Reading changes in a minibinder against a DUF3775 domain-containing protein

Target, a DUF3775 domain-containing protein: MLDISTYKIAQIILMARELDRAEGELRGFLENLTEEEAVSLVAVMWIGRDTFGPDELEDAKQTAREEASSPTADYLLGTPHLSDHLENGLDALGLSASDDEDDLVRGG

Starting binder: SKSKKQQLRELEEKLFNAFPNMPDDLRILLRYIVKLGEEGDKEEALARLKARTQVKKDYPDQFEMILSKIEEVINR

The predicted pose of the binder on its target:
């Protein structure tokens, strides 16, 4: 299914909402993801954008592996509305990052 | 004569060459739909393409052109 935790997706969502401040931080975070984490993240984004349906997650992951023509960090940082797509993608999959986002803001 | 598989690959190539600035959503969708048509059920590929309501709203002219071209290859 997803090879990336909703907690990590929540961290990415929060950084993506503040790209004017957090771009370097987000880039470093994305560059440290494993290949399967990055593939899952791109698939969630594509589902949130309606490029794929939520029932096509494994097809989206495979397409992400095959379309890896540029680094994931460059691709995602160049994607408009990244945080919205990720939230919508989690919603479509029946998941949520809201509790994790609240925990991150409160510090624990 | 050319197989449907070869015709779909040629169509994909022609579309990418004709529209080098194709929106990312549409490019990824086209690649996926052509792959589905090549690997298995062409009717499933067409049904999945038709189901992309938001992509159609975002890029109506390009989406309809791609849909028409895919239908021509699949249906002859």

Structures and outcomes here are computed rather than measured, with each change judged from a model's view of the interface.

1. What happens when the starting binder, the first baseline, takes L29R and K35I in helix 2? Prediction: the variant underperforms in silico. R29 gains a salt bridge to target E56 and a hydrogen bond to the backbone of target T51, while I35 trades the lysine's salt bridge with target E66 for packing against target T63 and E66. Nearby binder contacts also shift, so neither change alone can be blamed.

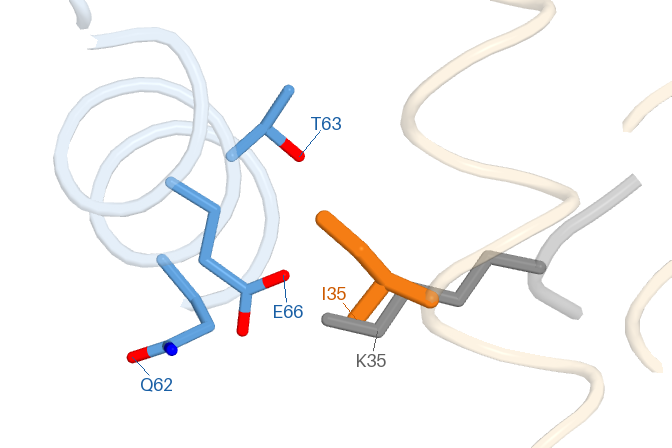
K35I beside target Q62, T63 and E66, with the old side chain gray, the new one orange and target residues blue. Each close-up shows one of several predicted models, with close polar atoms joined by dashes; the description keeps to bonds found in a majority of the models.

2. How does the binder fare with I28N and Y32L in helix 2, R48H in helix 3 and R52T in the following loop? Prediction: it is far less likely to bind, by the model. In the baseline, I28 rests against target W46, T51, F52 and E67, Y32 hydrogen-bonds to target D59, and both arginines pair with target E56. The variant has no reliable placement, plausibly because hydrophobic packing and charge pairing are removed together.

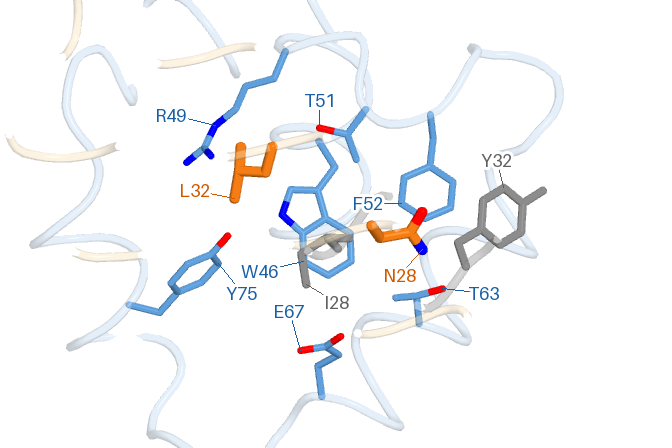
I28N and Y32L among target residues including W46, T51, F52 and E67.

3. What about D24Q in helix 2 with R48P? Prediction: binding is expected to diminish sharply, and the model cannot settle on a pose. Binder D24 normally pairs with target R49 and hydrogen-bonds to target Y75, while binder R48 pairs with target E56 and D59. Both charges disappear, and proline may also distort helix 3.

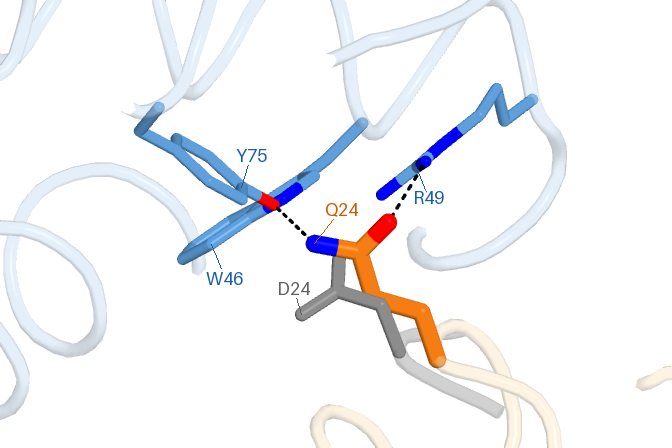
D24Q near target W46, R49 and Y75.

4. Suppose the same positions take D24V and R48K? Prediction: the variant is less likely to bind, by the model. V24 loses the salt bridge to target R49 and only grazes target Y75. K48 still pairs with target E56 but no longer with D59, suggesting that arginine's broad charged group spans these acids better than lysine's tip.

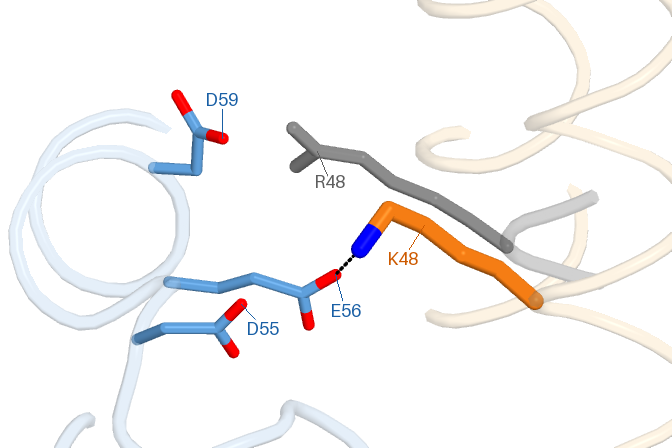
R48K alongside target D55, E56 and D59.

5. What follows from D24W together with V55Y in helix 4? Prediction: this pair underperforms badly in silico, leaving the binder's placement uncertain. Tryptophan cannot replace the aspartate's charge pairing with target R49, and tyrosine adds bulk where valine only brushes target D50. Lost attraction or crowding could each contribute.

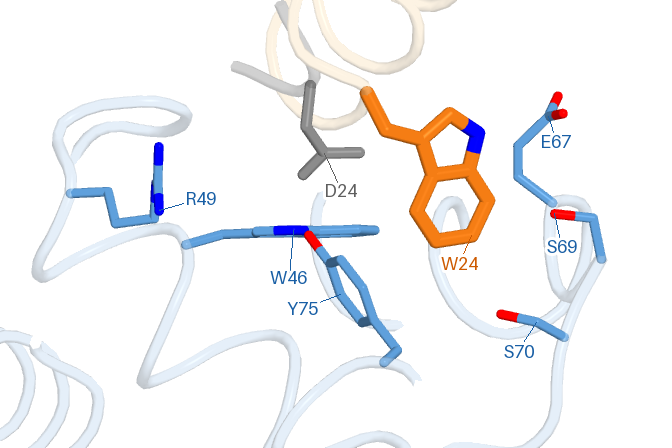
D24W with surrounding target residues, including W46, R49 and Y75.

6. How does D24V do when paired with I28M? Prediction: the combination is expected to be severely damaging, and no dependable pose emerges. Valine again removes the charge facing target R49. The drop is larger than in variant 4, which hints that flexible methionine is a poor substitute for branched isoleucine against target W46 and F52.

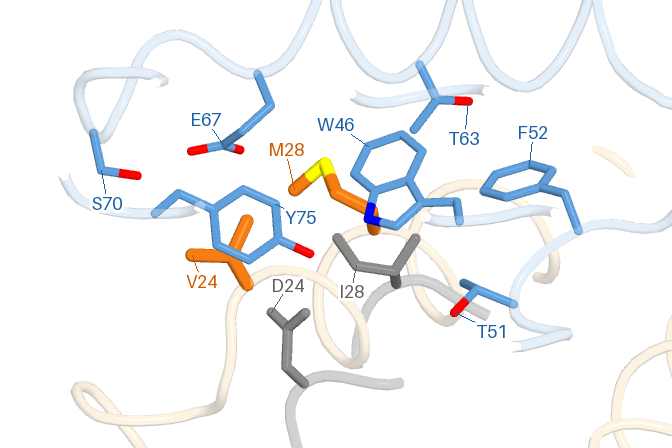
I28M and D24V near target W46, T51, F52 and Y75.

7. What comes of L49M in helix 3 and Y59H in a loop? Prediction: the variant outperforms the baseline in silico and replaces it. Neither position touches the target steadily, before or after. Elsewhere, binder R52 gains a salt bridge to target D50 and loses its hydrogen bond to the target T51 backbone, while binder D25 loses its salt bridge to target R49. The benefit may be indirect, as the contacts do not clearly explain it.

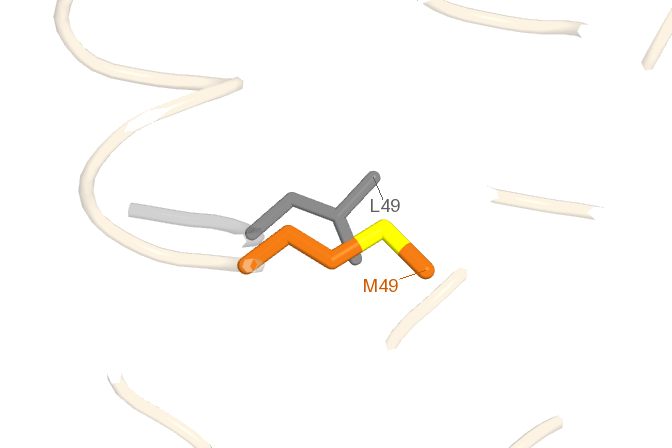
L49M, with no target residue close enough to be drawn.

8. On this new baseline, what do D25S and L29F in helix 2 do? Prediction: they make the binder much less likely to bind, by the model. S25 still lies against target R49, and F29, like the leucine, hardly reaches target T51. The losses occur elsewhere: binder R52 and T53 give up backbone-mediated hydrogen bonds with target D50, and R52 stops resting on target T51. Perhaps the larger ring displaces that stretch of the binder.

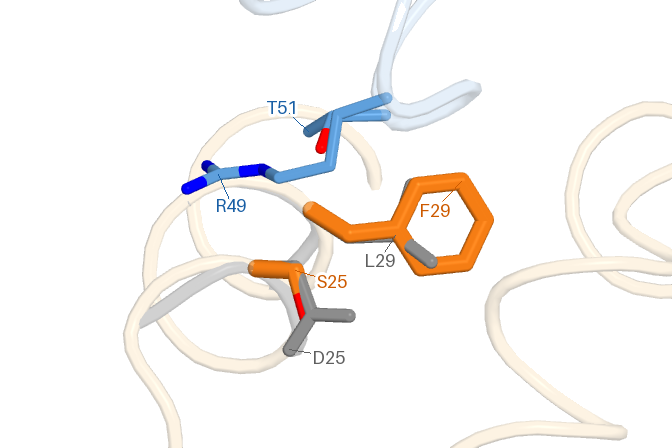
D25S and L29F beside target R49 and T51.

9. Where do K35N and R48D lead? Prediction: modelled binding diminishes greatly, with no trustworthy pose. The baseline's K35 pairs with target E66, and its R48 with target E56 and D59. Asparagine removes a positive charge and aspartate reverses another, probably turning attraction to this acidic surface into repulsion.

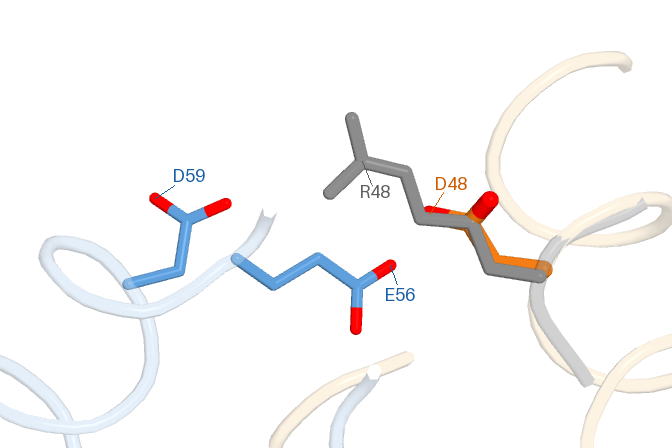
R48D near target E56 and D59, with the variant laid onto the earlier design's pose.

10. What if Q54N in helix 4 accompanies H59Y, which restores the starting tyrosine? Prediction: the variant underperforms by a wide margin in silico. The shorter N54 still touches target D50 but lacks the backbone hydrogen bond seen with glutamine. Binder position 59 stays off the interface, yet reversing part of variant 7 may carry its own cost.

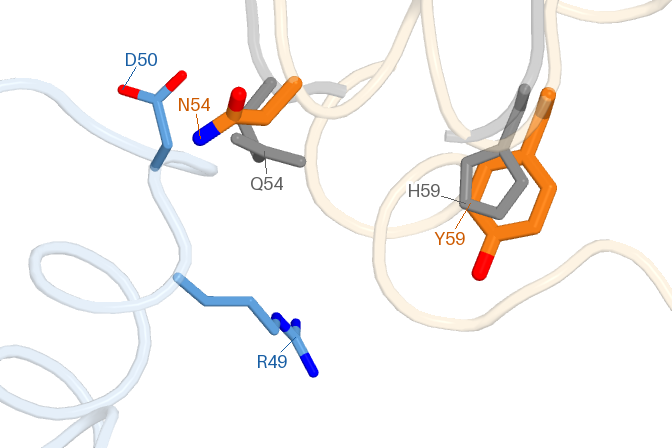
Q54N and H59Y, shown with target R49 and D50.

11. How does the binder respond to D25A and R31I in helix 2? Prediction: it is more likely to bind, by the model, and both changes carry forward. A25 keeps the contact with target R49, and I31 lies against target E67 where arginine formed a salt bridge. Binder R27 and I28 also lose their contacts with target E67, while binder V55 settles against target D50. Charge pairing with E67 thus appears dispensable, though neither change can be credited alone.

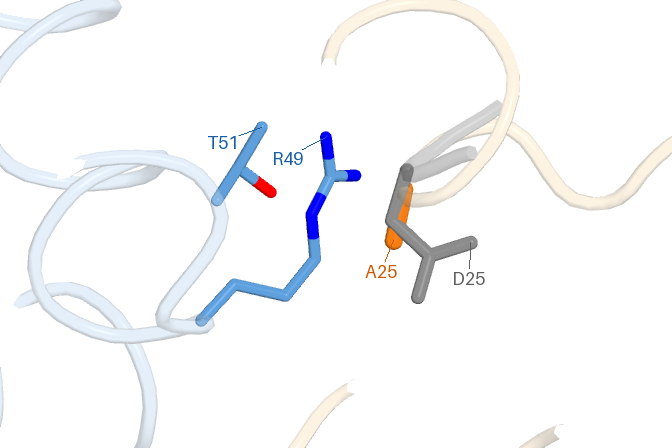
D25A next to target R49 and T51.

12. What is the effect of E12K and F16L in helix 1, plus T53K and D58N in helix 4? Prediction: the set is computed to be advantageous and joins the baseline. K53 retains the threonine's backbone hydrogen bond to target D50, and the other positions make no lasting target contact. The contacts leave the gain unexplained, although a more positive binder may suit this acidic target.

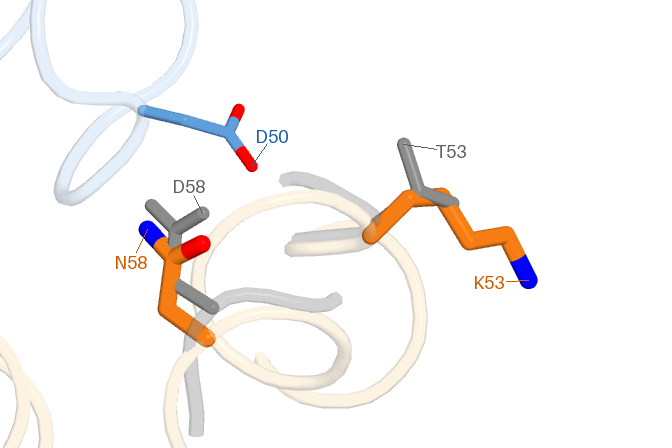
T53K and D58N, shown with target D50.

13. How do K35L and Q54F play out? Prediction: they are expected to be highly damaging, and the binder finds no convincing position. Leucine cannot form the lysine's salt bridge with target E66, and phenylalanine puts a bulky ring where glutamine fits against target D50. Hydrophobic groups may be poor partners for these acids.

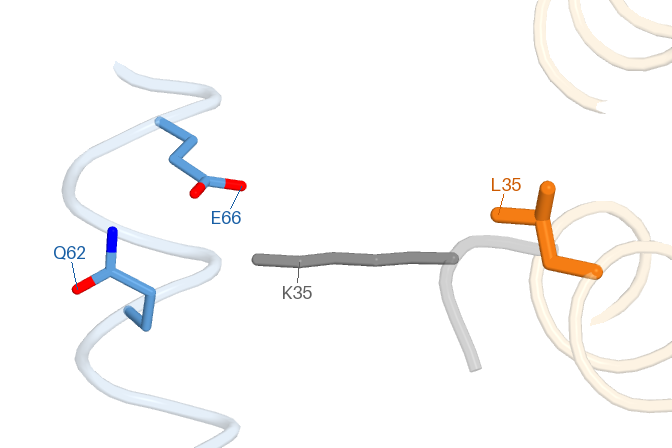
K35L near target Q62 and E66, with the variant superimposed on the earlier design's pose.

14. What results from D24L with Y32F? Prediction: the variant falls far short of the baseline in silico, and its pose is unresolved. Leucine resembles aspartate in shape but offers no charge to target R49. Phenylalanine keeps the ring that meets target F52 but lacks the hydroxyl for hydrogen bonding to target D59. Shape alone seems insufficient at one or both sites.

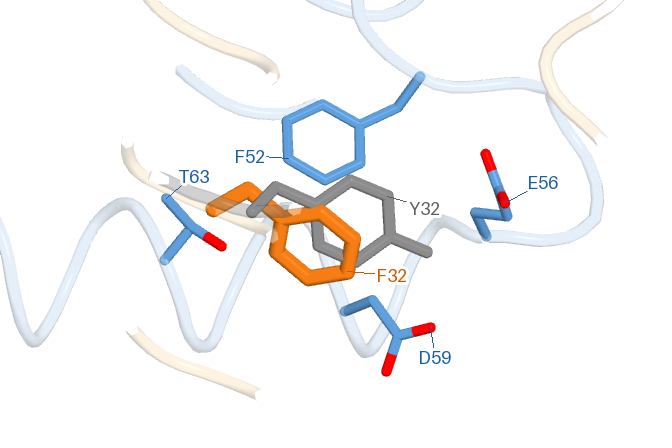
Y32F among target F52, E56, D59 and T63.

15. And if A25E, I28V, L29F and R48D arrive together? Prediction: binding becomes far less likely, by the model, which cannot place the binder with confidence. Aspartate again replaces the arginine facing target E56 and D59, and valine shortens the side chain against target W46 and F52. Glutamate could in principle pair with target R49, but its effect and that of F29 cannot be separated from the rest.

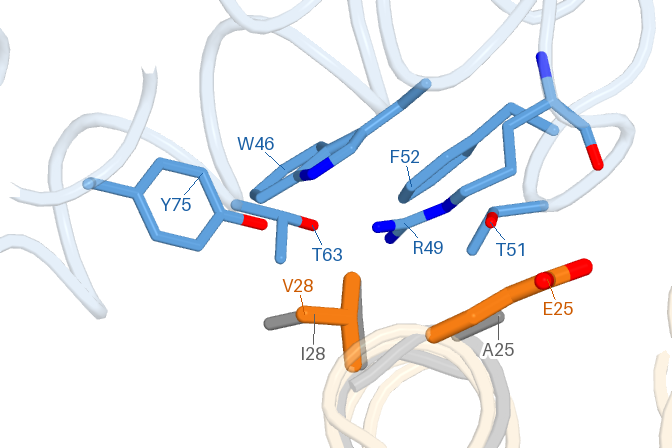
I28V and A25E near target W46, R49, T51 and F52, with the variant laid onto the earlier design's pose.

16. What does A25M do alongside I70L in helix 5? Prediction: the pair is tolerated in silico, performing about the same, so the baseline stays. M25 leans on target R49 as alanine does, and binder position 70 has no steady target contact. Binder R52 exchanges packing against target D50 for a hydrogen bond to the target F52 backbone. Position 25 seems to have room to spare.

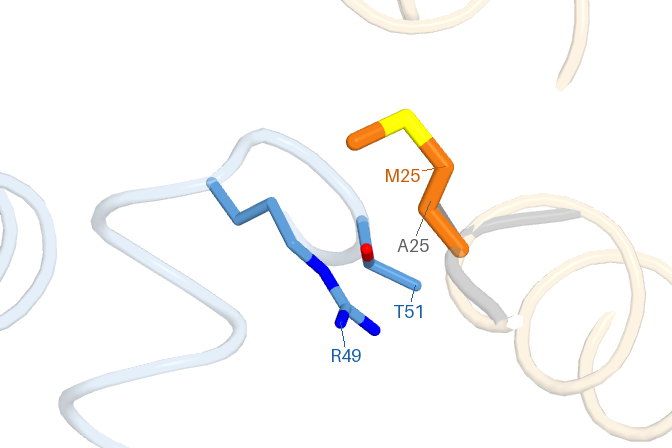
A25M beside target R49 and T51.

17. How does D24V combine with R52L? Prediction: computed binding diminishes steeply, with no well-defined pose. The baseline's R52 forms salt bridges with target D50 and E56, hydrogen-bonds to the D50 backbone and touches target T51. Leucine offers none of that polar chemistry, which probably compounds the loss of the aspartate facing target R49.

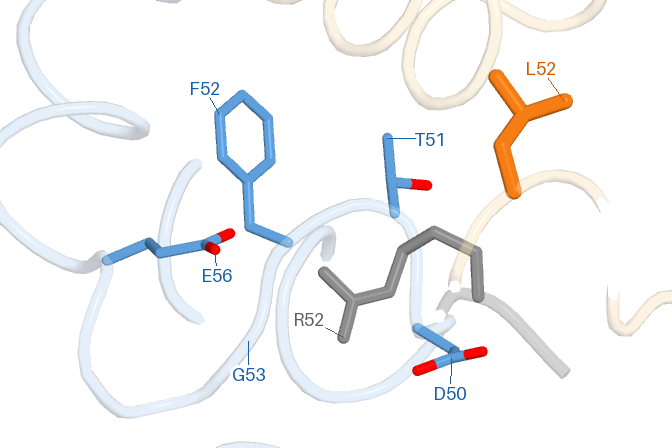
R52L near target D50, T51, F52 and E56, with the variant superimposed on the earlier design's pose.

The best design overall is variant 12, which far outperforms the start in silico and has a confidently predicted interface. It carries E12K, F16L, D25A, R31I, L49M, T53K, D58N and Y59H.

Final binder: SKSKKQQLRELKEKLLNAFPNMPDALRILLIYIVKLGEEGDKEEALARMKARKQVKKNHPDQFEMILSKIEEVINR

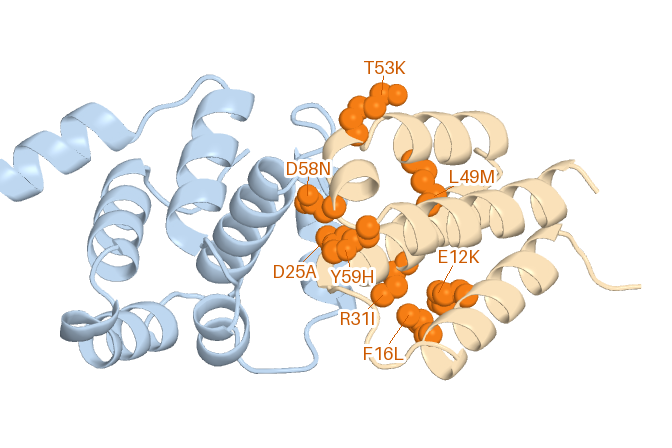
The final complex, with the target pale blue, the binder pale orange and side chains that differ from the start as orange spheres.

Against this target, the predictions favor a hydrophobic center bordered by matched charges. On binder helix 2, that means isoleucine at 28 against target W46, T51 and F52, and tyrosine at 32 to meet target F52 and hydrogen-bond to D59. On either side, aspartate at 24 engages target R49 and Y75, and lysine at 35 pairs with target E66. Binder arginines at 48 and 52 cover the acidic patch of target D50, E56 and D59, while binder K53 and Q54 hold target D50 through backbone hydrogen bonds.

There is more freedom at binder position 25, where alanine or methionine serves, and at 31, which accepts isoleucine. Positions away from the interface also appear worth varying. The predictions disfavor variants that neutralize binder D24 or K35, replace either key arginine, enlarge L29, or alter I28, Y32 or Q54. Because every variant combines changes, these preferences are inferences, best supported at positions 24 and 48, where varied replacements consistently accompany weaker predicted binding.